Client: Which surface of the target, aminodeoxychorismate lyase, does this nanobody cover?

Target: MWWIDGKAEQYLPVSDRSIQFGDGCFTTSRVVNGRIVWLDRHIRRLQQAAEKLLLPDPGWQQLSDEMQQAAEGRVDGVVKAIISRGNGGRGYSPAGCDKPVRIVMQAAYPQHYVQWRQDGIRLALSPVSLAQSAWLAGIKHLNRLEQVFIRMHLEQSGADEALVLDTSGALVECCAANLFWRKGKRVFTPDVSLAGVDGVARRHIMALLSASAYELHVVTEPLETLADADEVLVCNALMPVIPVNQAHIWCYRSRELYDCLSPNCES

Starting nanobody: EVKLVESGGGLVQPGGSLRLSCAASGSISDFKIIGWYRQTPGKQRDLVADILPGDRKLYGDSVKGRFTISRDNTKNTVYLQMNSLKPEDTAVYYCYGLAVFSPRYWGQGTQVTVSS

Computed backbone of the complex, before any changes:
Amino acid sequence: MWWIDGKAEQYLPVSDRSIQFGDGCFTTSRVVNGRIVWLDRHIRRLQQAAEKLLLPDPGWQQLSDEMQQAAEGRVDGVVKAIISRGNGGRGYSPAGCDKPVRIVMQAAYPQHYVQWRQDGIRLALSPVSLAQSAWLAGIKHLNRLEQVFIRMHLEQSGADEALVLDTSGALVECCAANLFWRKGKRVFTPDVSLAGVDGVARRHIMALLSASAYELHVVTEPLETLADADEVLVCNALMPVIPVNQAHIWCYRSRELYDCLSPNCES
Amino acid sequence: EVKLVESGGGLVQPGGSLRLSCAASGSISDFKIIGWYRQTPGKQRDLVADILPGDRKLYGDSVKGRFTISRDNTKNTVYLQMNSLKPEDTAVYYCYGLAVFSPRYWGQGTQVTVSS
Repeated sequence: MWWIDGKAEQYLPVSDRSIQFGDGCFTTSRVVNGRIVWLDRHIRRLQQAAEKLLLPDPGWQQLSDEMQQAAEGRVDGVVKAIISRGNGGRGYSPAGCDKPVRIVMQAAYPQHYVQWRQDGIRLALSPVSLAQSAWLAGIKHLNRLEQVFIRMHLEQSGADEALVLDTSGALVECCAANLFWRKGKRVFTPDVSLAGVDGVARRHIMALLSASAYELHVVTEPLETLADADEVLVCNALMPVIPVNQAHIWCYRSRELYDCLSPNCES
Repeated sequence: EVKLVESGGGLVQPGGSLRLSCAASGSISDFKIIGWYRQTPGKQRDLVADILPGDRKLYGDSVKGRFTISRDNTKNTVYLQMNSLKPEDTAVYYCYGLAVFSPRYWGQGTQVTVSS
């Protein structure tokens, strides 16, 4: 089911800049018992993205209400929100585009995440690297062709998710998830200031860790840092956190950090 | 399009050595990742060793220090030098390659048997 600017609708003009240029941003949220988990954080992430993309205010309260209405009556589900700059401009110029478009959709919850939380997952290594962009890094914008190719290769690998590097060779994230690893009491997550997405679950886990006995480190590290990690986790707004049994060539058995974080990542 | 053909498998005694070769019918310089898996009967395939961009080489814990991966782009061949072989190294060894715009490529496999 789709809504555009609060109306049931599934058609968008071909001139919309989301189609022409990927000119917009999005978020994907989890529904539990008719409510969106971390709704205020999803809205705040979209606001931060819109500020960096210089998108006009699309009606943030209206978007929040529309997302919550899409969640009502559902026990489990997904609500996705997209902000498009809308129609107008000339070529790349967005001049005169002052009416952004709100797009909301509901979908089924990915049931395989239930099993993954119980059993753990395997991560392949993606052959597709993320371009670095200090301007766009951290933002969940609509230019996702790299992730499409990462996903295509992942599906051929037989693994559940994929480790993703940037073009400098630094470990950044997964196809649709952020990454954490632990060495003793130190917990690490990649810096996403040059590539990757600053996920809502990532921010939540970082806050939990800052209030814990673990030492949180935001780092730029090569893939090989995982060779001596005790534990690896992935996270996104839907998972919300999943233990990793194998990352590329390295295997992990500890669930110490997972057991600590998992109860505090549920709605 | 590109075919990968393994050779060099066989029977060897514990402590012995073998050198596996994987010849490609096209250029291996187009692969972002190229390397070796192995599979023992009744078990999942294990990643043994591979070569990443920048000629970075990774090895599984059970083979590190004993196996050496290399490639020769002019011969379109990747090699796995296996030293100090153990009975638990007995498996079918598969060459594999990953390119950005192509499916994952697999060879047909070559049997390595380490038996006293």

Consultant: It covers a patch of the target spanning Leu125 and Pro127, the helix from Phe149 to Ser157, Glu224, and the loop from His248 to Trp250. Numbering is sequential along each chain, without an antibody scheme. All structures and binding effects here are predictions from modelled interfaces, not measurements.

Client: Could swapping the binder's leucine 52 to asparagine, tyrosine 59 to tryptophan and tyrosine 96 to arginine weaken the interaction?

Consultant: Yes, it likely weakens it greatly. In CDR2, Leu52 rests against target Leu125, while Tyr59 and CDR3's Tyr96 only graze the target. The candidate has no reliable pose, and the three effects cannot be separated.

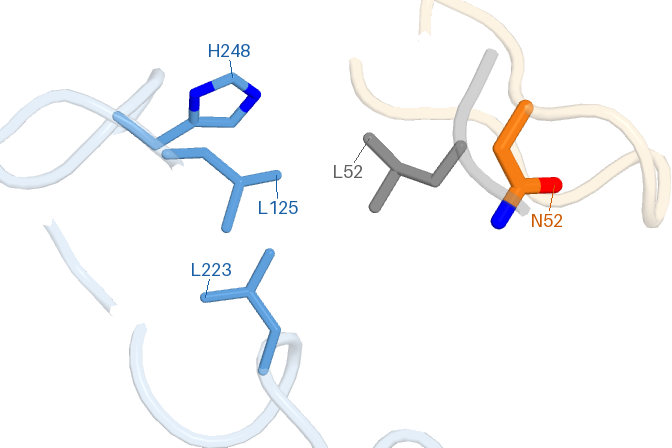
Leucine 52 to asparagine, overlaid on the earlier pose near target Leu125, Leu223 and His248, with the old side chain gray, the new orange and the target blue. In every panel, a dashed line is a polar contact in that particular model; the discussion ignores those that don't recur across predictions.

Client: Does binding survive isoleucine 33 to tryptophan intact?

Consultant: No, it is predicted to weaken sharply. Ile33 in CDR1 nestles against target Leu125 and Pro127. With tryptophan no convincing pose emerges, perhaps because the rings are too bulky.

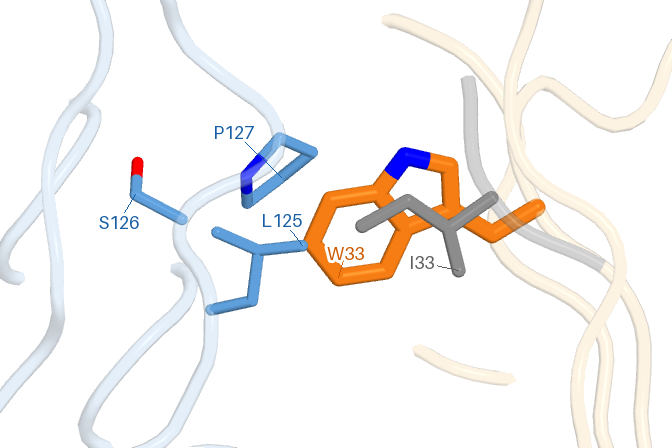
Isoleucine 33 to tryptophan, near target Leu125, Ser126 and Pro127.

Client: Would arginine 104 to asparagine improve our hit?

Consultant: Yes, a predicted improvement, and it becomes the working design. This CDR3 residue keeps its backbone hydrogen bond to target Gln156, packs against Gln156 instead of Ser157, and gains hydrogen bonds to target His153's side chain and backbone. A short amide, able to donate and accept, seems well matched to this helix.

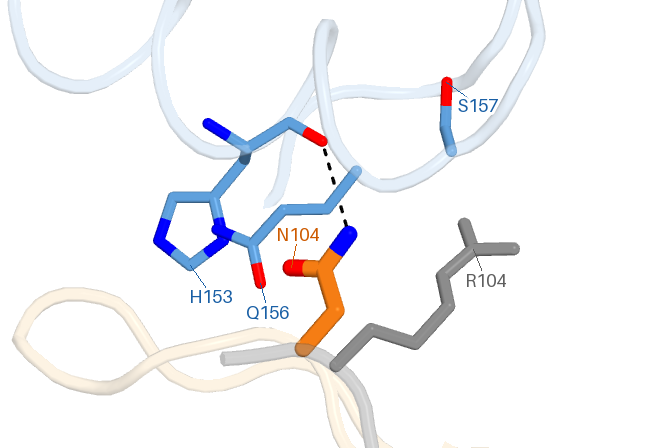
Arginine 104 to asparagine, near target His153, Gln156 and Ser157.

Client: Is binding lower or higher after leucine 52 to tryptophan?

Consultant: Much lower, by prediction. Leucine's hydrophobic contact with target Leu125 gives way to no dependable pose, suggesting limited room.

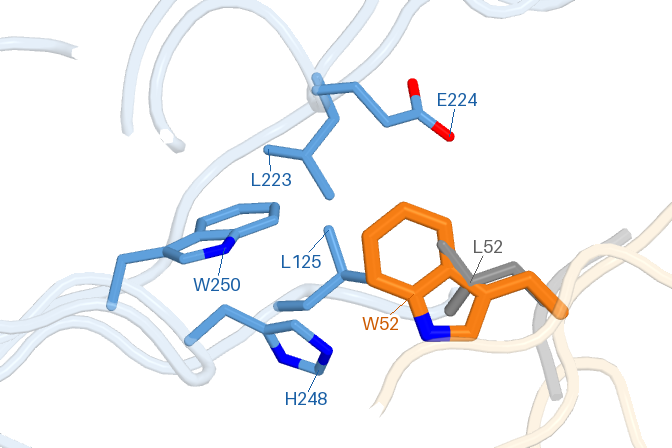
Leucine 52 to tryptophan, near target Leu125, Leu223, Glu224, His248 and Trp250.

Client: In what direction, if any, would isoleucine 33 to aspartate, aspartate 50 to tyrosine and phenylalanine 101 to leucine move binding?

Consultant: Steeply downward in the model, with no settled pose. Ile33's hydrophobic contacts, Asp50's hydrogen bond to target His248 and Phe101's packing against target Phe149 are all disturbed, so any could be responsible.

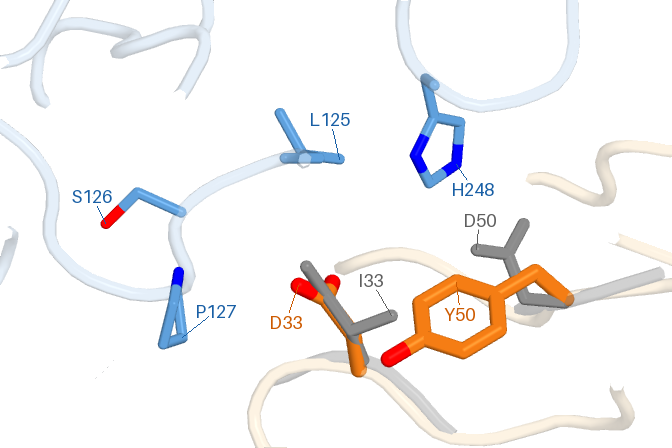
Isoleucine 33 to aspartate and aspartate 50 to tyrosine, overlaid on the earlier pose near target Leu125, Ser126, Pro127 and His248.

Client: Could tyrosine 59 to tryptophan alone weaken the interaction?

Consultant: Yes, a large loss is expected. Tyr59 only brushes target Ile249, so contacts don't explain why the candidate lacks a credible pose. This swap could by itself account for the first candidate's result.

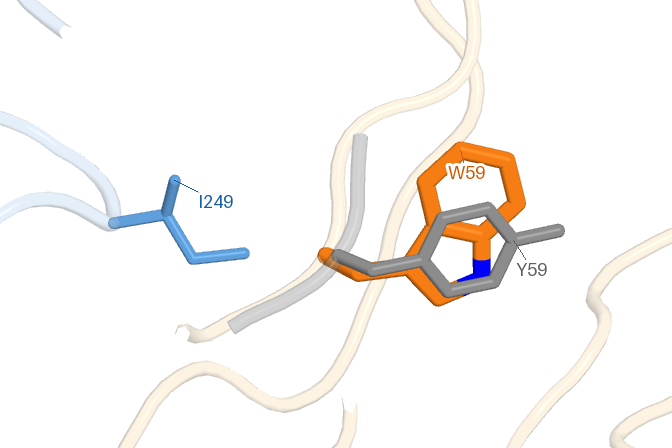
Tyrosine 59 to tryptophan, near target Ile249.

Client: Does binding hold up with asparagine 104 to glutamate?

Consultant: No, predicted binding falls heavily, and the pose becomes uncertain. Glutamate is longer and charged, and cannot donate hydrogen bonds, so it probably cannot reproduce asparagine's links to target His153.

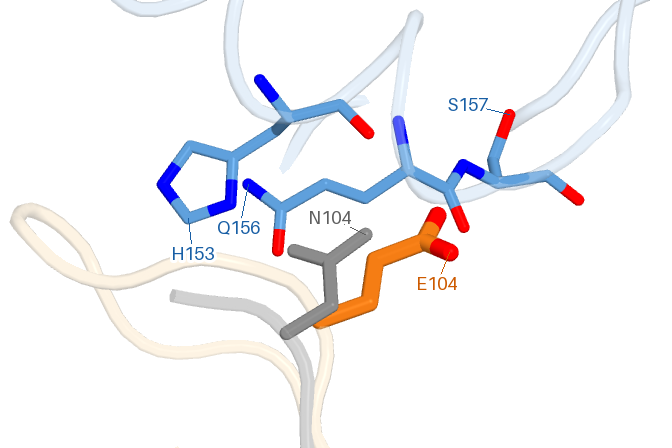
Asparagine 104 to glutamate, overlaid on the earlier pose near target His153, Gln156 and Ser157.

Client: Would proline 103 to threonine improve on the working design?

Consultant: No, a major predicted setback. Pro103 hardly reaches target Gln156, yet threonine leaves no trustworthy pose. Proline's constrained backbone may hold CDR3 in shape.

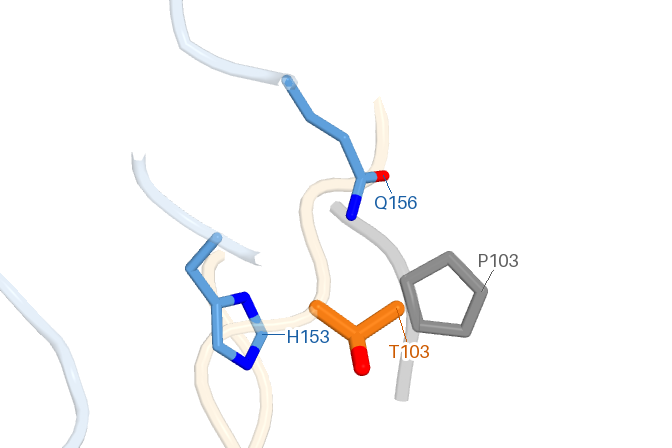
Proline 103 to threonine, overlaid on the earlier pose near target His153 and Gln156.

Client: Is binding lower or higher after serine 102 to proline?

Consultant: Higher, as modelled, so this is now the working design. Serine skims target His153, whereas proline lies against Phe149, Met152 and His153. Its ring offers hydrophobic surface and may stiffen CDR3. The binder's framework Gln44 also gains a hydrogen bond to target Arg122.

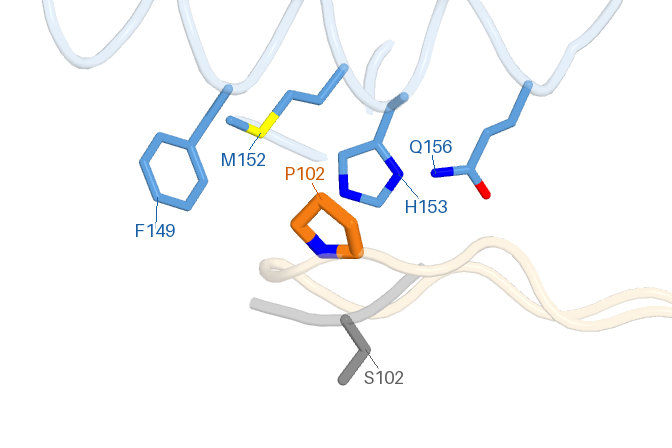
Serine 102 to proline, near target Phe149, Met152, His153 and Gln156.

Client: Which way, if any, would leucine 98 to methionine move binding?

Consultant: It is expected to stay put, and we keep leucine. Both hydrophobic side chains reach from CDR3 to target Pro127. Methionine also touches His153, without evident benefit.

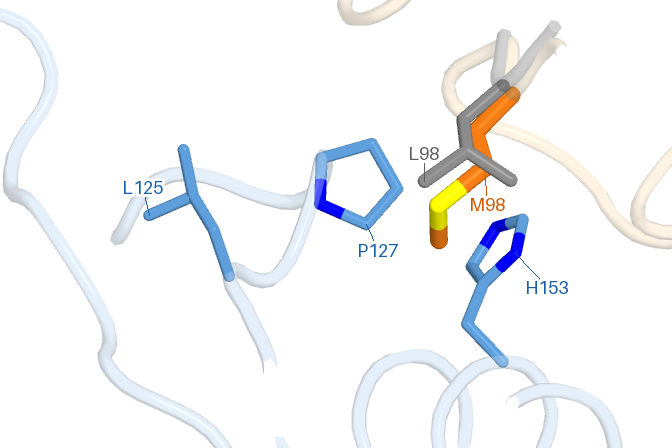
Leucine 98 to methionine, near target Leu125, Pro127 and His153.

Client: Could leucine 52 to tryptophan weaken the interaction with Pro102 now in place?

Consultant: Yes, it likely weakens it drastically again. No reliable pose replaces the one with leucine against target Leu125, so the altered CDR3 apparently cannot compensate.

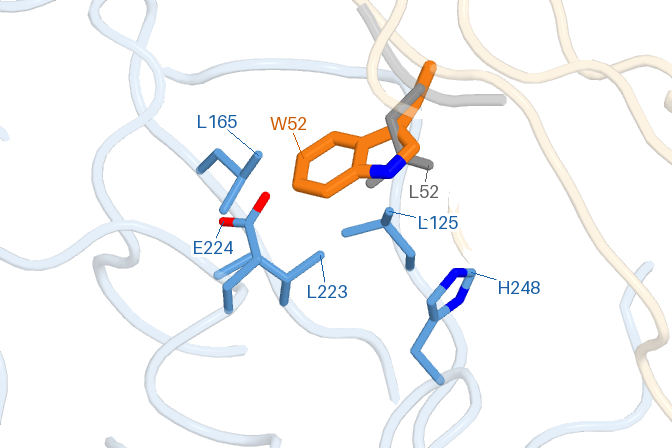
Leucine 52 to tryptophan, near target Leu125, Leu165, Leu223, Glu224 and His248.

Client: Does binding survive valine 100 to proline, proline 102 to serine and asparagine 104 to isoleucine?

Consultant: No, it weakens greatly in the prediction. Position 100 retains its backbone hydrogen bond to target His153, and Ser102 makes one too, but Pro102's packing disappears. Ile104 contacts target Gln156 and Ser157 while losing asparagine's bonds to His153. Both losses plausibly contribute.

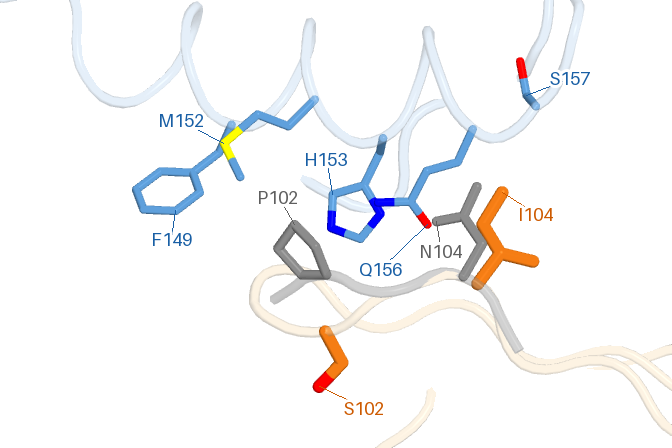
Asparagine 104 to isoleucine and proline 102 to serine, near target Phe149, Met152, His153, Gln156 and Ser157.

Client: Would aspartate 50 to leucine, leucine 58 to isoleucine and proline 102 to leucine improve our hit?

Consultant: No, a large computed setback, with the binder shifting position. Leu50 loses the hydrogen bond to target His248, Ile58 meets target Glu224 instead of Ile249 and Trp250, and Leu102 trades proline's packing for a backbone bond to target His153. The binder's Tyr37 picks up target His248 and Ile249, but its Ile33, Gln44 and Leu47 lose contacts. No single swap can be blamed.

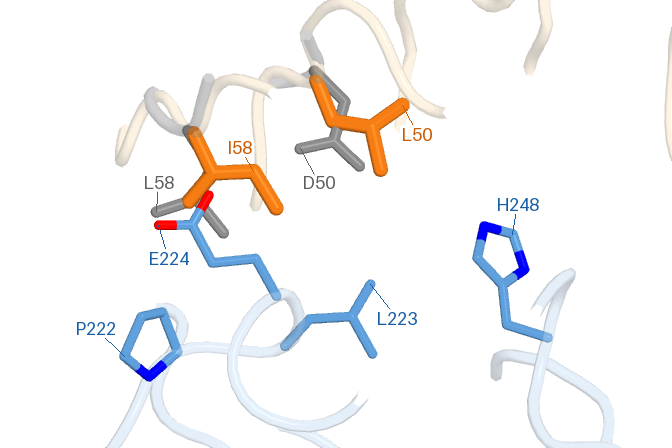
Leucine 58 to isoleucine and aspartate 50 to leucine, with the old binder overlaid on the new pose near target Pro222, Leu223, Glu224 and His248.

Client: Is binding lower or higher after aspartate 30 to serine, leucine 58 to phenylalanine and alanine 99 to lysine?

Consultant: Higher, the model suggests, and all three enter the working design. Phe58 keeps target Ile249 and Trp250 and adds Glu224 and His248. Position 30 still makes no lasting contact, and Lys99 retains alanine's backbone bond to target His153. The binder's Asp50 and Asn104 also gain packing against target His248 and His153, respectively. The broad aromatic ring is a plausible cause, but no candidate isolates it.

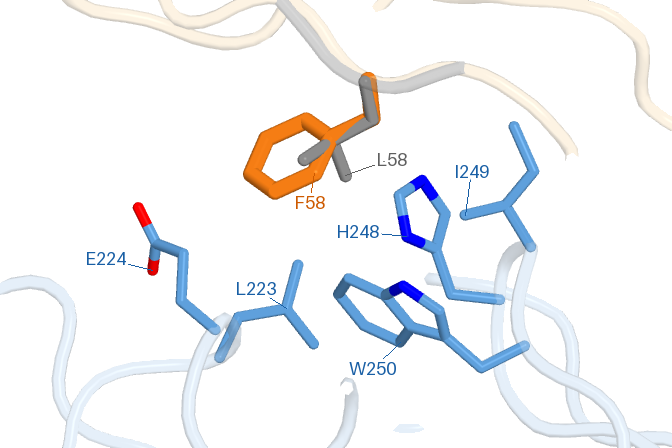
Leucine 58 to phenylalanine, near target Leu223, Glu224, His248, Ile249 and Trp250.

Client: Where would lysine 32 to serine, leucine 98 to aspartate and proline 102 to leucine take binding?

Consultant: Far downward, by prediction, with no convincing pose. Lys32 and Leu98 flank target Pro127, and Pro102 sits against target Met152 and His153. Lost packing or a charge beside Pro127 could each matter.

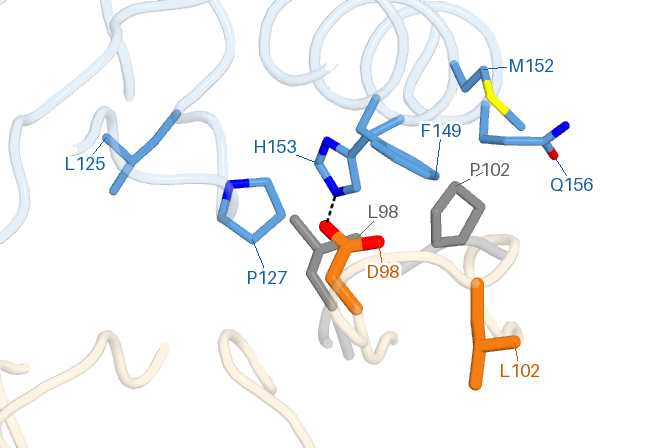
Leucine 98 to aspartate and proline 102 to leucine, overlaid on the earlier pose near target Leu125, Pro127, Phe149, Met152, His153 and Gln156.

Client: Could proline 102 to valine weaken the interaction?

Consultant: Yes, it likely weakens it. Valine loses target Met152 and only grazes His153. The binder's Val100 gains target Val128 but loses its backbone bond to His153, and Asn104 stops packing there. Proline's shape seems to matter beyond its hydrophobicity.

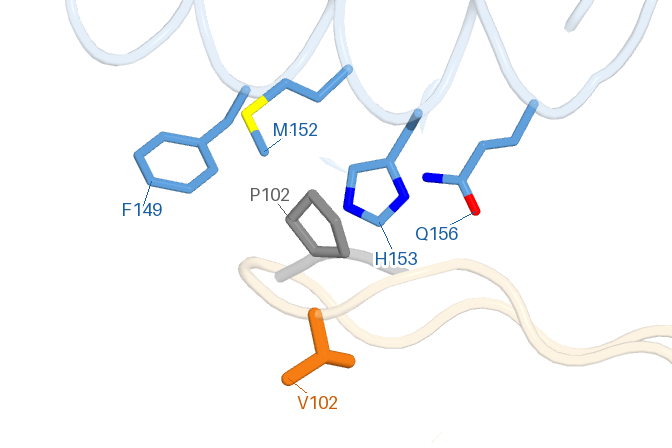
Proline 102 to valine, near target Phe149, Met152, His153 and Gln156.

Client: Which design comes out best overall?

Consultant: The one carrying Ser30, Phe58, Lys99, Pro102 and Asn104. It has a confidently modelled interface and is predicted to bind far better than the start.

Final nanobody: EVKLVESGGGLVQPGGSLRLSCAASGSISSFKIIGWYRQTPGKQRDLVADILPGDRKFYGDSVKGRFTISRDNTKNTVYLQMNSLKPEDTAVYYCYGLKVFPPNYWGQGTQVTVSS

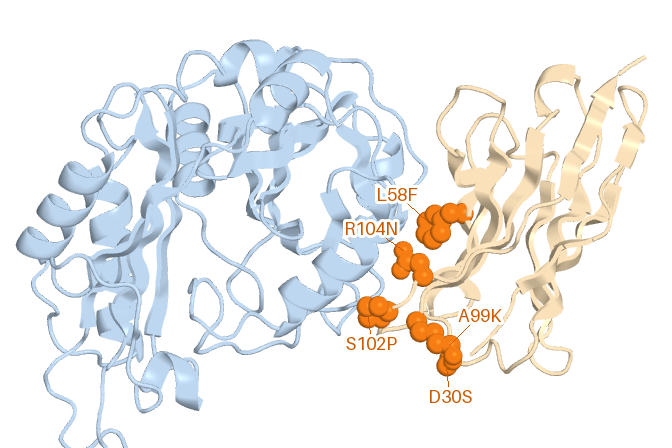
The final complex, with the target pale blue, the binder pale orange and the changed side chains as orange spheres.

Client: What does this target want from a binder?

Consultant: Against the target's helix, the predictions favor proline at binder position 102 and asparagine's short amide at 104, alongside Pro103, Phe101 and backbone bonds from 99 and 100 to target His153. Around target Leu125 and Pro127, they favor moderate hydrophobic side chains: Ile33, Leu52, and leucine or methionine at 98.

Near target His248 to Trp250, the best design uses Leu47, the hydrogen-bonding Asp50 and the aromatic Phe58. Its Arg56 forms a salt bridge with target Glu224, and its Gln44 and Arg45 hydrogen-bond to target Arg122, though none of these is tested alone.

The predictions argue against tryptophan at 33, 52 or 59, glutamate at 104, valine at 102 and threonine at 103. Even a residue that scarcely meets the target may be costly to change.